# Mutating a minibinder against Cas2

The target was the CRISPR-associated protein Cas2 from Rhizobiaceae, or possibly one domain of it. Its binding site centred on a helix bearing hydrophobic side chains and arginines, bordered by strands, loops and another helical stretch.

Target sequence: MPPFILTFELVKKESAPLYRPLFRDLMRHGAHKYQLSCWLVNVANTAAEVHDYYQRFLLENDRLMVSELTHNHKHERYHKDTDSWIEANPPFR

Starting binder, 88 residues: DGRSLWDQLADAVRDLDRRYAEAKARGESTGEPVSSFIAKAEYLLSQAPPDDPDVAIGIAVVIDEYQDDPDPNAVRLRRELRRLLRAQ

Predicted starting complex, target first:
Amino acid sequence: MPPFILTFELVKKESAPLYRPLFRDLMRHGAHKYQLSCWLVNVANTAAEVHDYYQRFLLENDRLMVSELTHNHKHERYHKDTDSWIEANPPFR
Amino acid sequence: DGRSLWDQLADAVRDLDRRYAEAKARGESTGEPVSSFIAKAEYLLSQAPPDDPDVAIGIAVVIDEYQDDPDPNAVRLRRELRRLLRAQ
């Protein structure tokens, strides 16, 4: 399964109990938070599948965008574990 | 450490879940895995910036995962984790 960038903007605080199932799922699937509300995930084969899967944890007006991480990306000043996560879950293309 | 607070907590949760399950399977006490996690959770909370809820959210996830476990050490786990969250 390729890596995907998962980004969201929640209409309530992340600490609200209604989002607890979202964060439980992210923890159980080894998702990596690299910025505020920005995650790396590897749970499906297409962006649409990842989007539809995570949309179920969200409220009607929450915003969600999913994009595949490709070799054509650049990052700097991130934690070493971001590099380690990408090495363990490398881009397909 | 080089890892984000969320990743450090997630690693600690995986270690708790594994060691807890192994102790149950062997008929051994679950006390040490629980005590180890409580100490790590307290440390990570002390490192969390005021505006970063990640450690608190992860602790709430663990409380929920162990909510129905009658083991005395699971009861202690939930009680101590709730105490840590209230102190914030």

All structures and outcomes here were computed, by predicting each complex and scoring its interface, and none was measured.

At the start, the binder's first helix laid Trp6 against the target's Phe23, Met27 and Trp39, while its third helix faced the target's Arg20, Arg24 and Arg28. Each trial mutated the best design so far, the incumbent, and was compared with it. Mutations always refer to the binder.

## Trial 1: A10V, E65D and V75A

With A10V, E65D and V75A, the design ranked level with the incumbent, which stayed. Val10 rested on the target's Met27, which alanine had only grazed, but the binder's Trp6 lost the target's Phe23. The shorter Asp65 kept the salt bridge to the target's Arg24 and gave up Arg28. Position 75, in the fourth helix, made no lasting contact in either form.

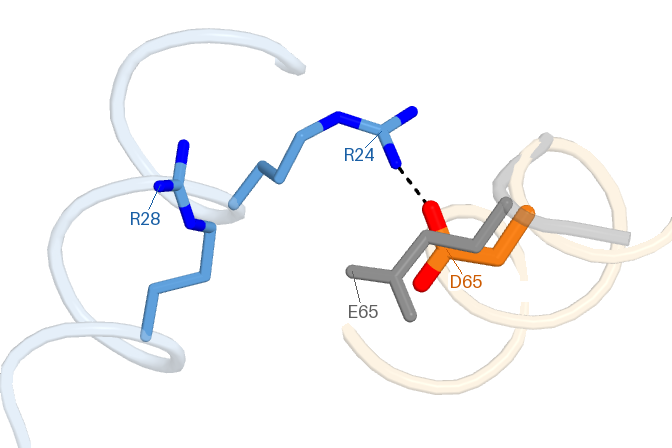
E65D beside the target's Arg24 and Arg28, with the old side chain gray, the new one orange and target residues blue. Here and below, any dashes link polar atoms that lie close in one sampled model; the text counts only contacts that most of the models share.

## Trial 2: A10V

A10V alone scored below the incumbent and was dropped. Valine again reached the target's Met27, and the binder's N-terminal loop gained hydrogen bonds to the target's Asp81, but Trp6 again left Phe23. That loss may have offset the new packing, although the previous variant had shared it without falling behind.

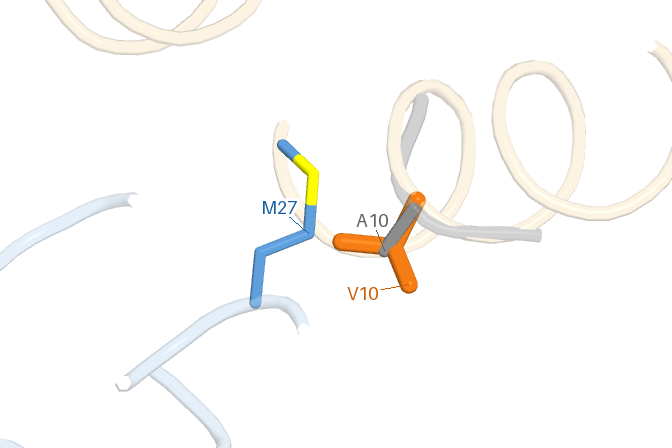
A10V beside the target's Met27.

## Trial 3: R3L, D7E and A10F

R3L, D7E and A10F together ranked far worse, and the complex could not be placed reliably. The binder's Arg3 had lain against the target's Asp81, and Asp7 had hydrogen-bonded to the target's His32. Phenylalanine may have been too bulky beside the target's Met27, but no single mutation could be blamed.

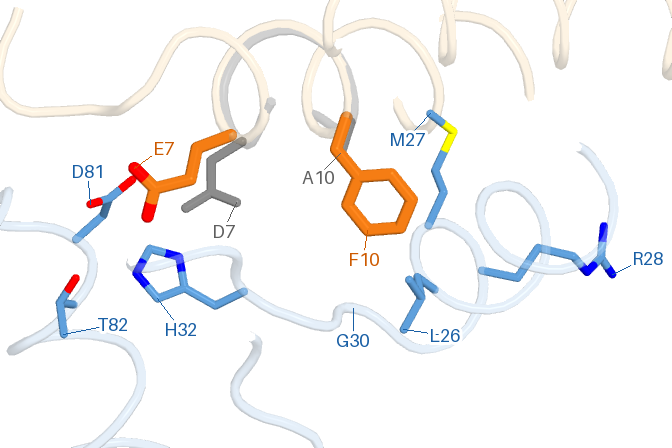
D7E and A10F laid onto the earlier design's pose, near the target's Met27, His32 and Asp81.

## Trial 4: E65D

E65D by itself left the ranking essentially unchanged and was not kept. As before, aspartate paired with the target's Arg24 but not Arg28, suggesting that the bridge to Arg28 was dispensable.

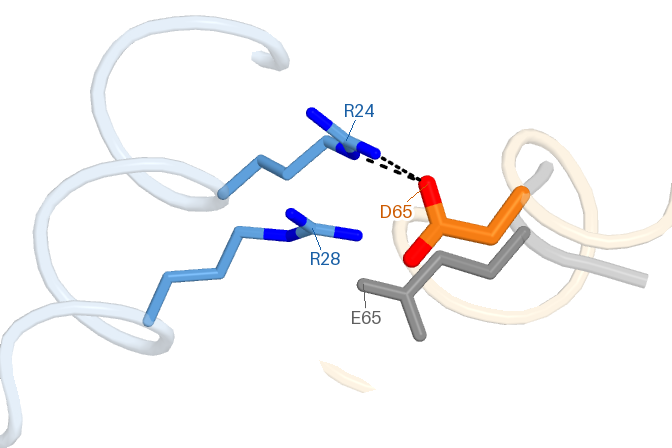
E65D with the target's Arg24 and Arg28.

## Trial 5: A10D, A60N and E65K

The combination of A10D, A60N and E65K scored far below the incumbent, with no trustworthy docking. It put a charge beside the target's hydrophobic Met27, a polar amide where alanine had touched the target's Arg20, and a positive lysine where glutamate had paired with arginines. Any of these could have hurt.

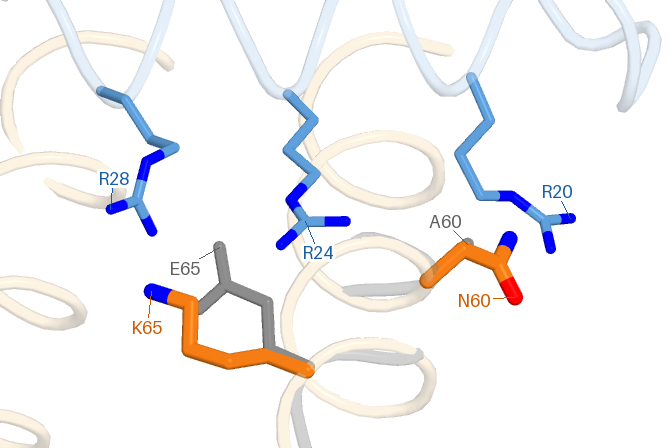
E65K and A60N laid onto the earlier design's pose, by the target's Arg20, Arg24 and Arg28.

## Trial 6: W6Y

W6Y ranked far worse, leaving the binder's placement uncertain. Tryptophan had spanned the target's Phe23, Met27 and Trp39. Tyrosine is also aromatic, but its smaller ring and polar hydroxyl probably suited this broad hydrophobic patch poorly.

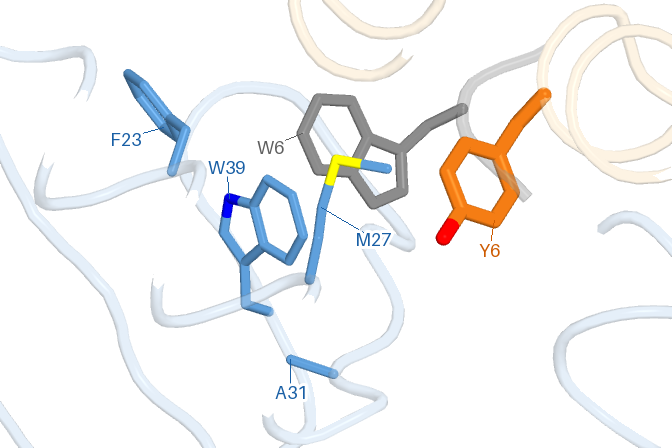
W6Y among the target's Phe23, Met27, Ala31 and Trp39.

## Trial 7: G2N, D54S and E65D

A variant carrying G2N, D54S and E65D ranked better and became the incumbent. Asn2 only brushed the target's His79 and Lys80, whereas glycine had made a backbone hydrogen bond to Lys80. Ser54, in the third helix, still touched the target's Lys33, giving up a salt bridge but removing a negative charge near the target's Glu14. Asp65 paired with Arg24.

Elsewhere, the binder's Trp6 gained a hydrogen bond to the backbone of the target's Ala31 and contact with Lys33, while Leu9 reached Met27. Since E65D had been neutral alone, the gain probably involved one or both of the other mutations.

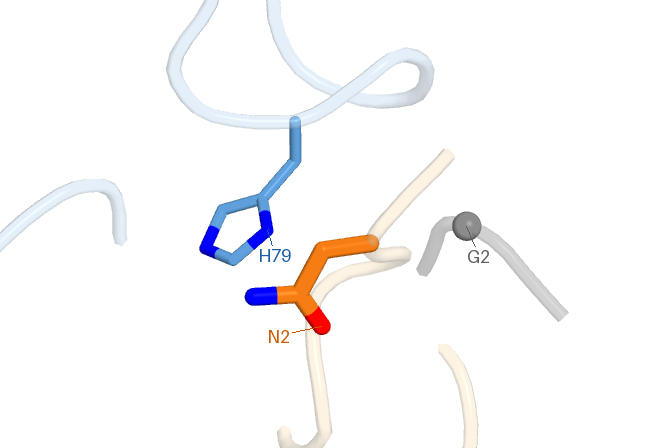
G2N beside the target's His79.

## Trial 8: W6M and G58Y

Pairing W6M with G58Y scored far below the new incumbent and gave no dependable pose. Methionine lacks both tryptophan's flat ring and the ring NH that could donate a hydrogen bond to the target's Ala31. Tyrosine also added bulk where Gly58 had skimmed the target's Met27, so the causes could not be separated.

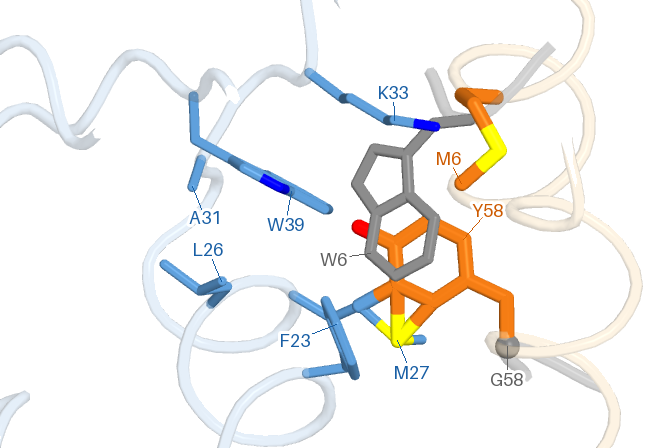
W6M and G58Y near the target's Phe23, Met27, Ala31 and Trp39.

## Trial 9: D1Q and S54D

D1Q with S54D ranked far worse. Position 1 remained at the fringe, near the target's Lys80. The restored Asp54 regained its salt bridge to the target's Lys33, but also its proximity to Glu14. Meanwhile the binder's Asp52 lost the target's Lys33 and Leu36, and Trp6 lost its bond to Ala31. An acid at 54 may have competed with Asp52 for the lysine, though D1Q could also have contributed.

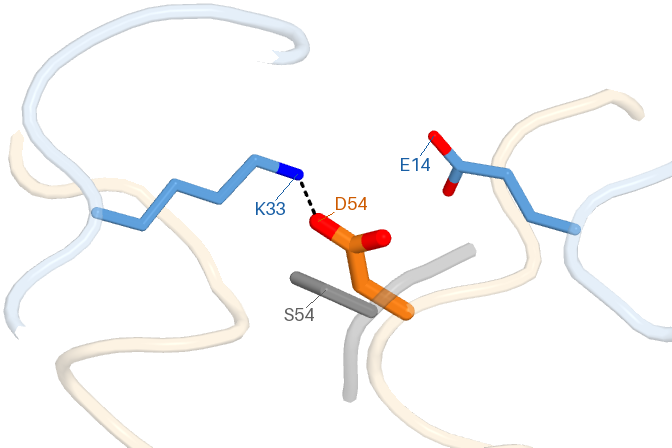
S54D with the target's Glu14 and Lys33.

## Trial 10: A10V

A10V, now on the incumbent from trial 7, scored above it and was carried forward. Valine again turned a glancing touch on the target's Met27 into packing, this time with no loss elsewhere. The binder's Trp6 had already left Phe23 and bonded to Ala31, which may explain why a previously unfavorable mutation now helped.

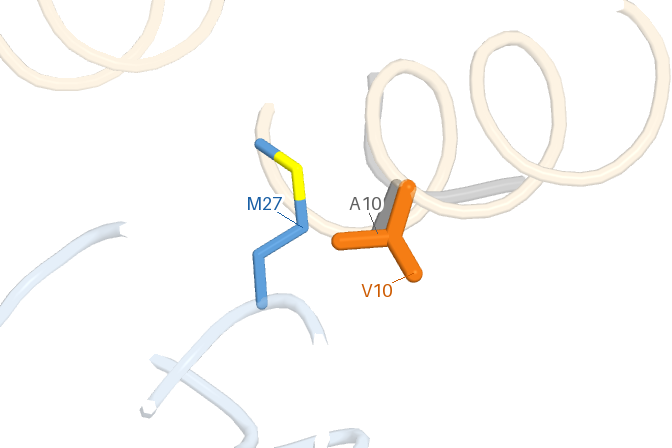
A10V against the target's Met27.

## Trial 11: I57H and D65Y

With I57H and D65Y, the design ranked far worse. His57 retained isoleucine's contacts with the target's Glu14, Ser15 and Phe23 and added a hydrogen bond to the Glu14 backbone. Tyr65, however, lost the salt bridge to the target's Arg24 and found no replacement. That loss, or a polar ring beside Phe23, probably outweighed the new bond.

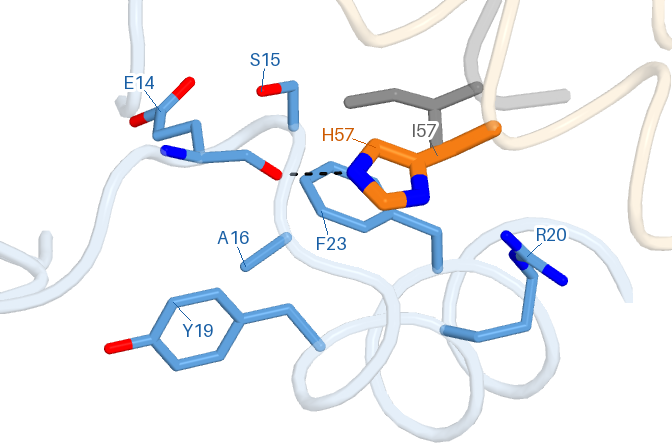
I57H near the target's Glu14, Ser15 and Phe23.

## Trial 12: V61A and D64E

V61A plus D64E scored far below the incumbent, and no convincing complex emerged. The binder's Val61 had rested on the target's Arg20 and Arg24, and Asp64 had formed salt bridges with both. Shrinking the valine may have left a gap, and lengthening the acid may have misplaced its charge.

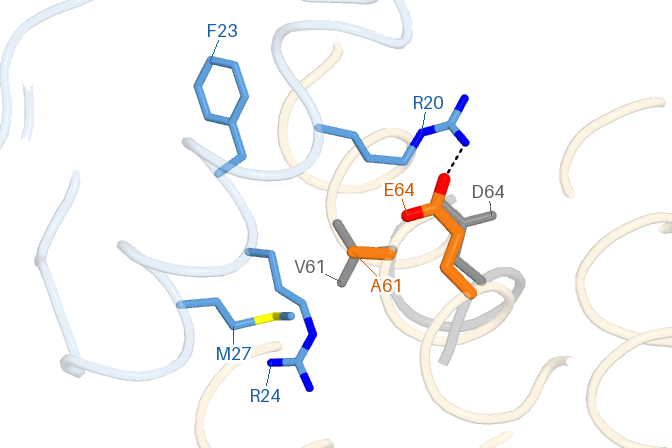
V61A and D64E by the target's Arg20, Phe23, Arg24 and Met27.

## Trial 13: A60L and R82E

A60L and R82E ranked better together, and both entered the incumbent. Leu60 lay against the target's Arg20 as alanine had, offering more hydrophobic surface to the arginine's long stem. In the fourth helix, Arg82 had made no stable contact, whereas Glu82 formed a salt bridge with Arg20, which the binder's Asp64 relinquished.

The binder's Val62 also reached the target's Met27. The gain came despite new like-charge approaches, of the binder's Asp52 to Glu14 and Arg78 to Arg20, and could not be credited to either mutation alone.

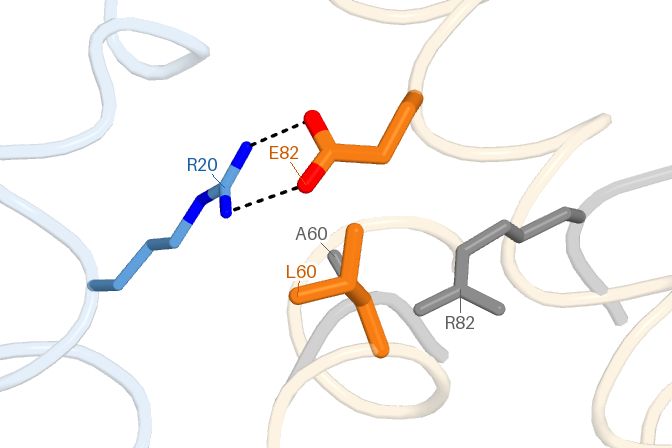
A60L and R82E around the target's Arg20.

## Trial 14: D65A

D65A scored below the incumbent. Alanine lost the salt bridge to the target's Arg24, with no other contact changing. Given the earlier tie between glutamate and aspartate, charge appeared to matter more here than length.

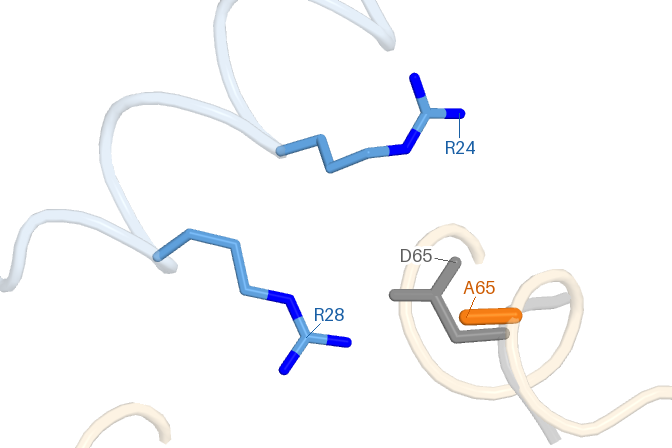
D65A opposite the target's Arg24 and Arg28.

## Trial 15: V13I, D52A and L60I

Combining V13I, D52A and L60I ranked far worse. Ile13 and Ile60 kept their predecessors' target partners, Met27 and Arg20 respectively. Ala52, in a loop, escaped the target's Glu14 but lost the Lys33 salt bridge and Leu36 contact. The binder's Trp6 also left Leu26, and Leu9 left Met27. Losing Asp52 was a plausible cause, but it was not tested alone.

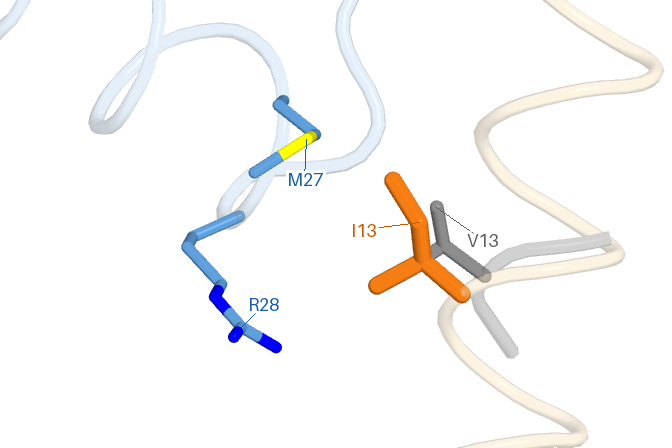
V13I beside the target's Met27 and Arg28.

## Trial 16: V61I

V61I ranked worse than the incumbent. Isoleucine kept valine's contacts with the target's Arg20 and Arg24 and extended to Phe23 and Met27, but the binder's Leu9 and Val13 both lost Met27. The extra methyl group may have displaced the first helix from that shared residue.

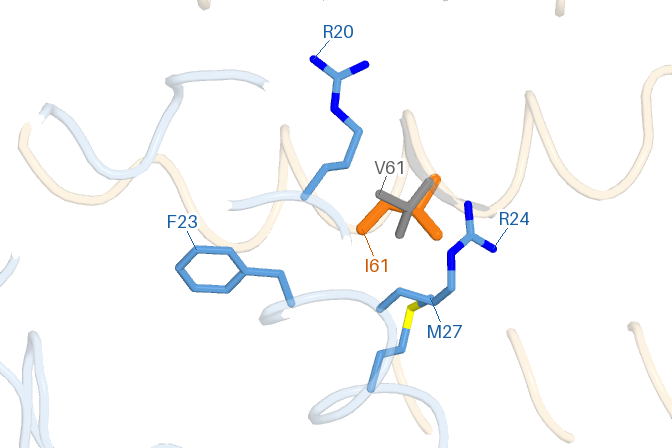
V61I among the target's Arg20, Phe23, Arg24 and Met27.

## Trial 17: N2Y and W6F

N2Y with W6F scored far below the incumbent. Tyr2 traded packing on the target's Lys80 for a backbone hydrogen bond to His79. Phe6 held the target's Met27 and Trp39 but lost Leu26, Lys33 and the bond to Ala31, consistent with a smaller ring lacking an NH. The binder's Val13 also slipped off Met27.

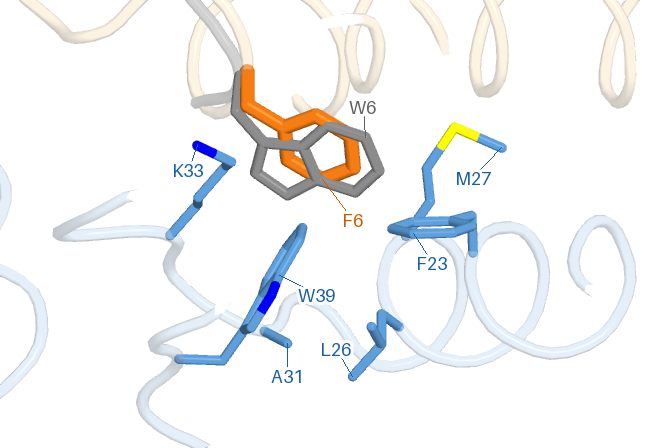
W6F near the target's Leu26, Met27, Ala31, Lys33 and Trp39.

## Trial 18: D7E, D52L and I57L

The variant with D7E, D52L and I57L ranked far worse. Glu7 kept the hydrogen bond to the target's His32 but no longer packed against it. Leu57 stayed on the target's Phe23 and exchanged Glu14 for Arg20. Leu52 lost its hold on the target's Lys33 and Leu36. Although the binder's Asp51 and Ser54 engaged Lys33 instead, Trp6 lost Leu26, as it had when Ala52 was present. This again hinted that Asp52 helped seat the binder.

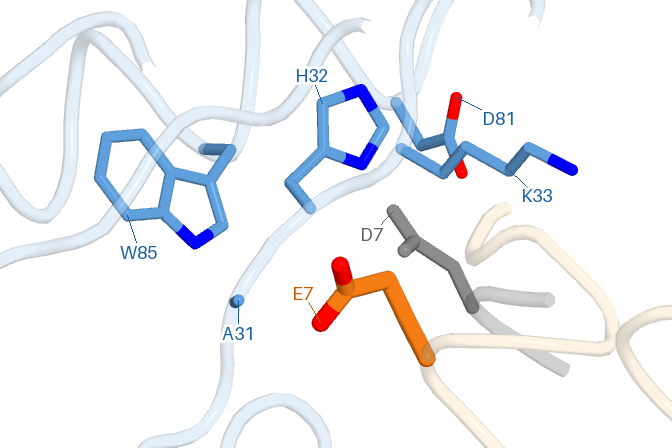
D7E near the target's His32, Lys33 and Asp81.

## Trial 19: W6F

W6F alone scored far below the incumbent. Phenylalanine again lost the target's Leu26, Lys33 and Ala31, and this time the binder's Leu9 left Met27. The swap was therefore enough for a large drop without N2Y, suggesting that tryptophan's size, its hydrogen bond or both were needed.

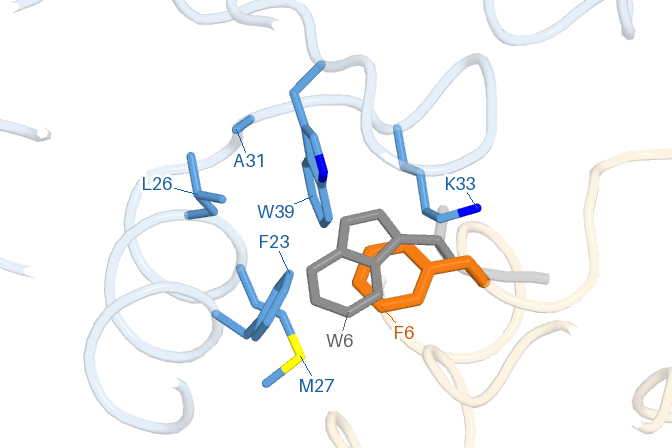
W6F with the target's Phe23, Leu26, Met27, Ala31, Lys33 and Trp39.

## The final design

The best design was the incumbent from trial 13, carrying G2N, A10V, D54S, A60L, E65D and R82E. It ranked far better than the start, and its interface was predicted with confidence.

Final sequence: DNRSLWDQLVDAVRDLDRRYAEAKARGESTGEPVSSFIAKAEYLLSQAPPDDPSVAIGILVVIDDYQDDPDPNAVRLRRELERLLRAQ

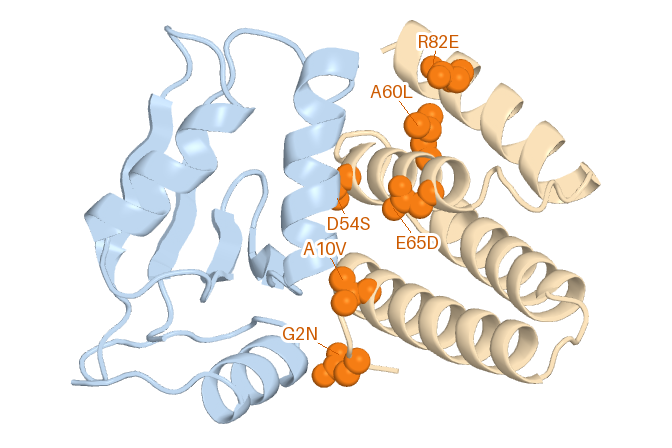
The final complex, with the target pale blue, the binder pale orange and side chains that differ from the start as orange spheres.

## What the predictions favor for this target

Above all, the predictions favored tryptophan at binder position 6, covering the target's Leu26, Met27, Lys33 and Trp39 and hydrogen-bonding to Ala31. Every variant that replaced it ranked far worse. Around the target's Met27, they favored modest aliphatic side chains: the binder's Leu9, Val10, Val13 and Val62, although Val10 helped only in the later background.

The target's arginines were best met with hydrophobic packing and acids together: binder Leu60 and Glu82 at Arg20, Val61 across Arg20 and Arg24, and an acid at 65 for Arg24. Near the target's Lys33, the better designs combined Asp52 with a small, neutral Ser54. They also retained Ile57 against the target's Phe23 and Asp7 at His32, though much of this evidence came from combined mutations.

The predictions argued against shrinking Trp6, removing the acid at 65 or enlarging Val61, and more tentatively against replacing Asp52 or restoring an acid at 54. A new contact often failed to help when it came at the expense of existing ones around Trp6 and the target's Met27.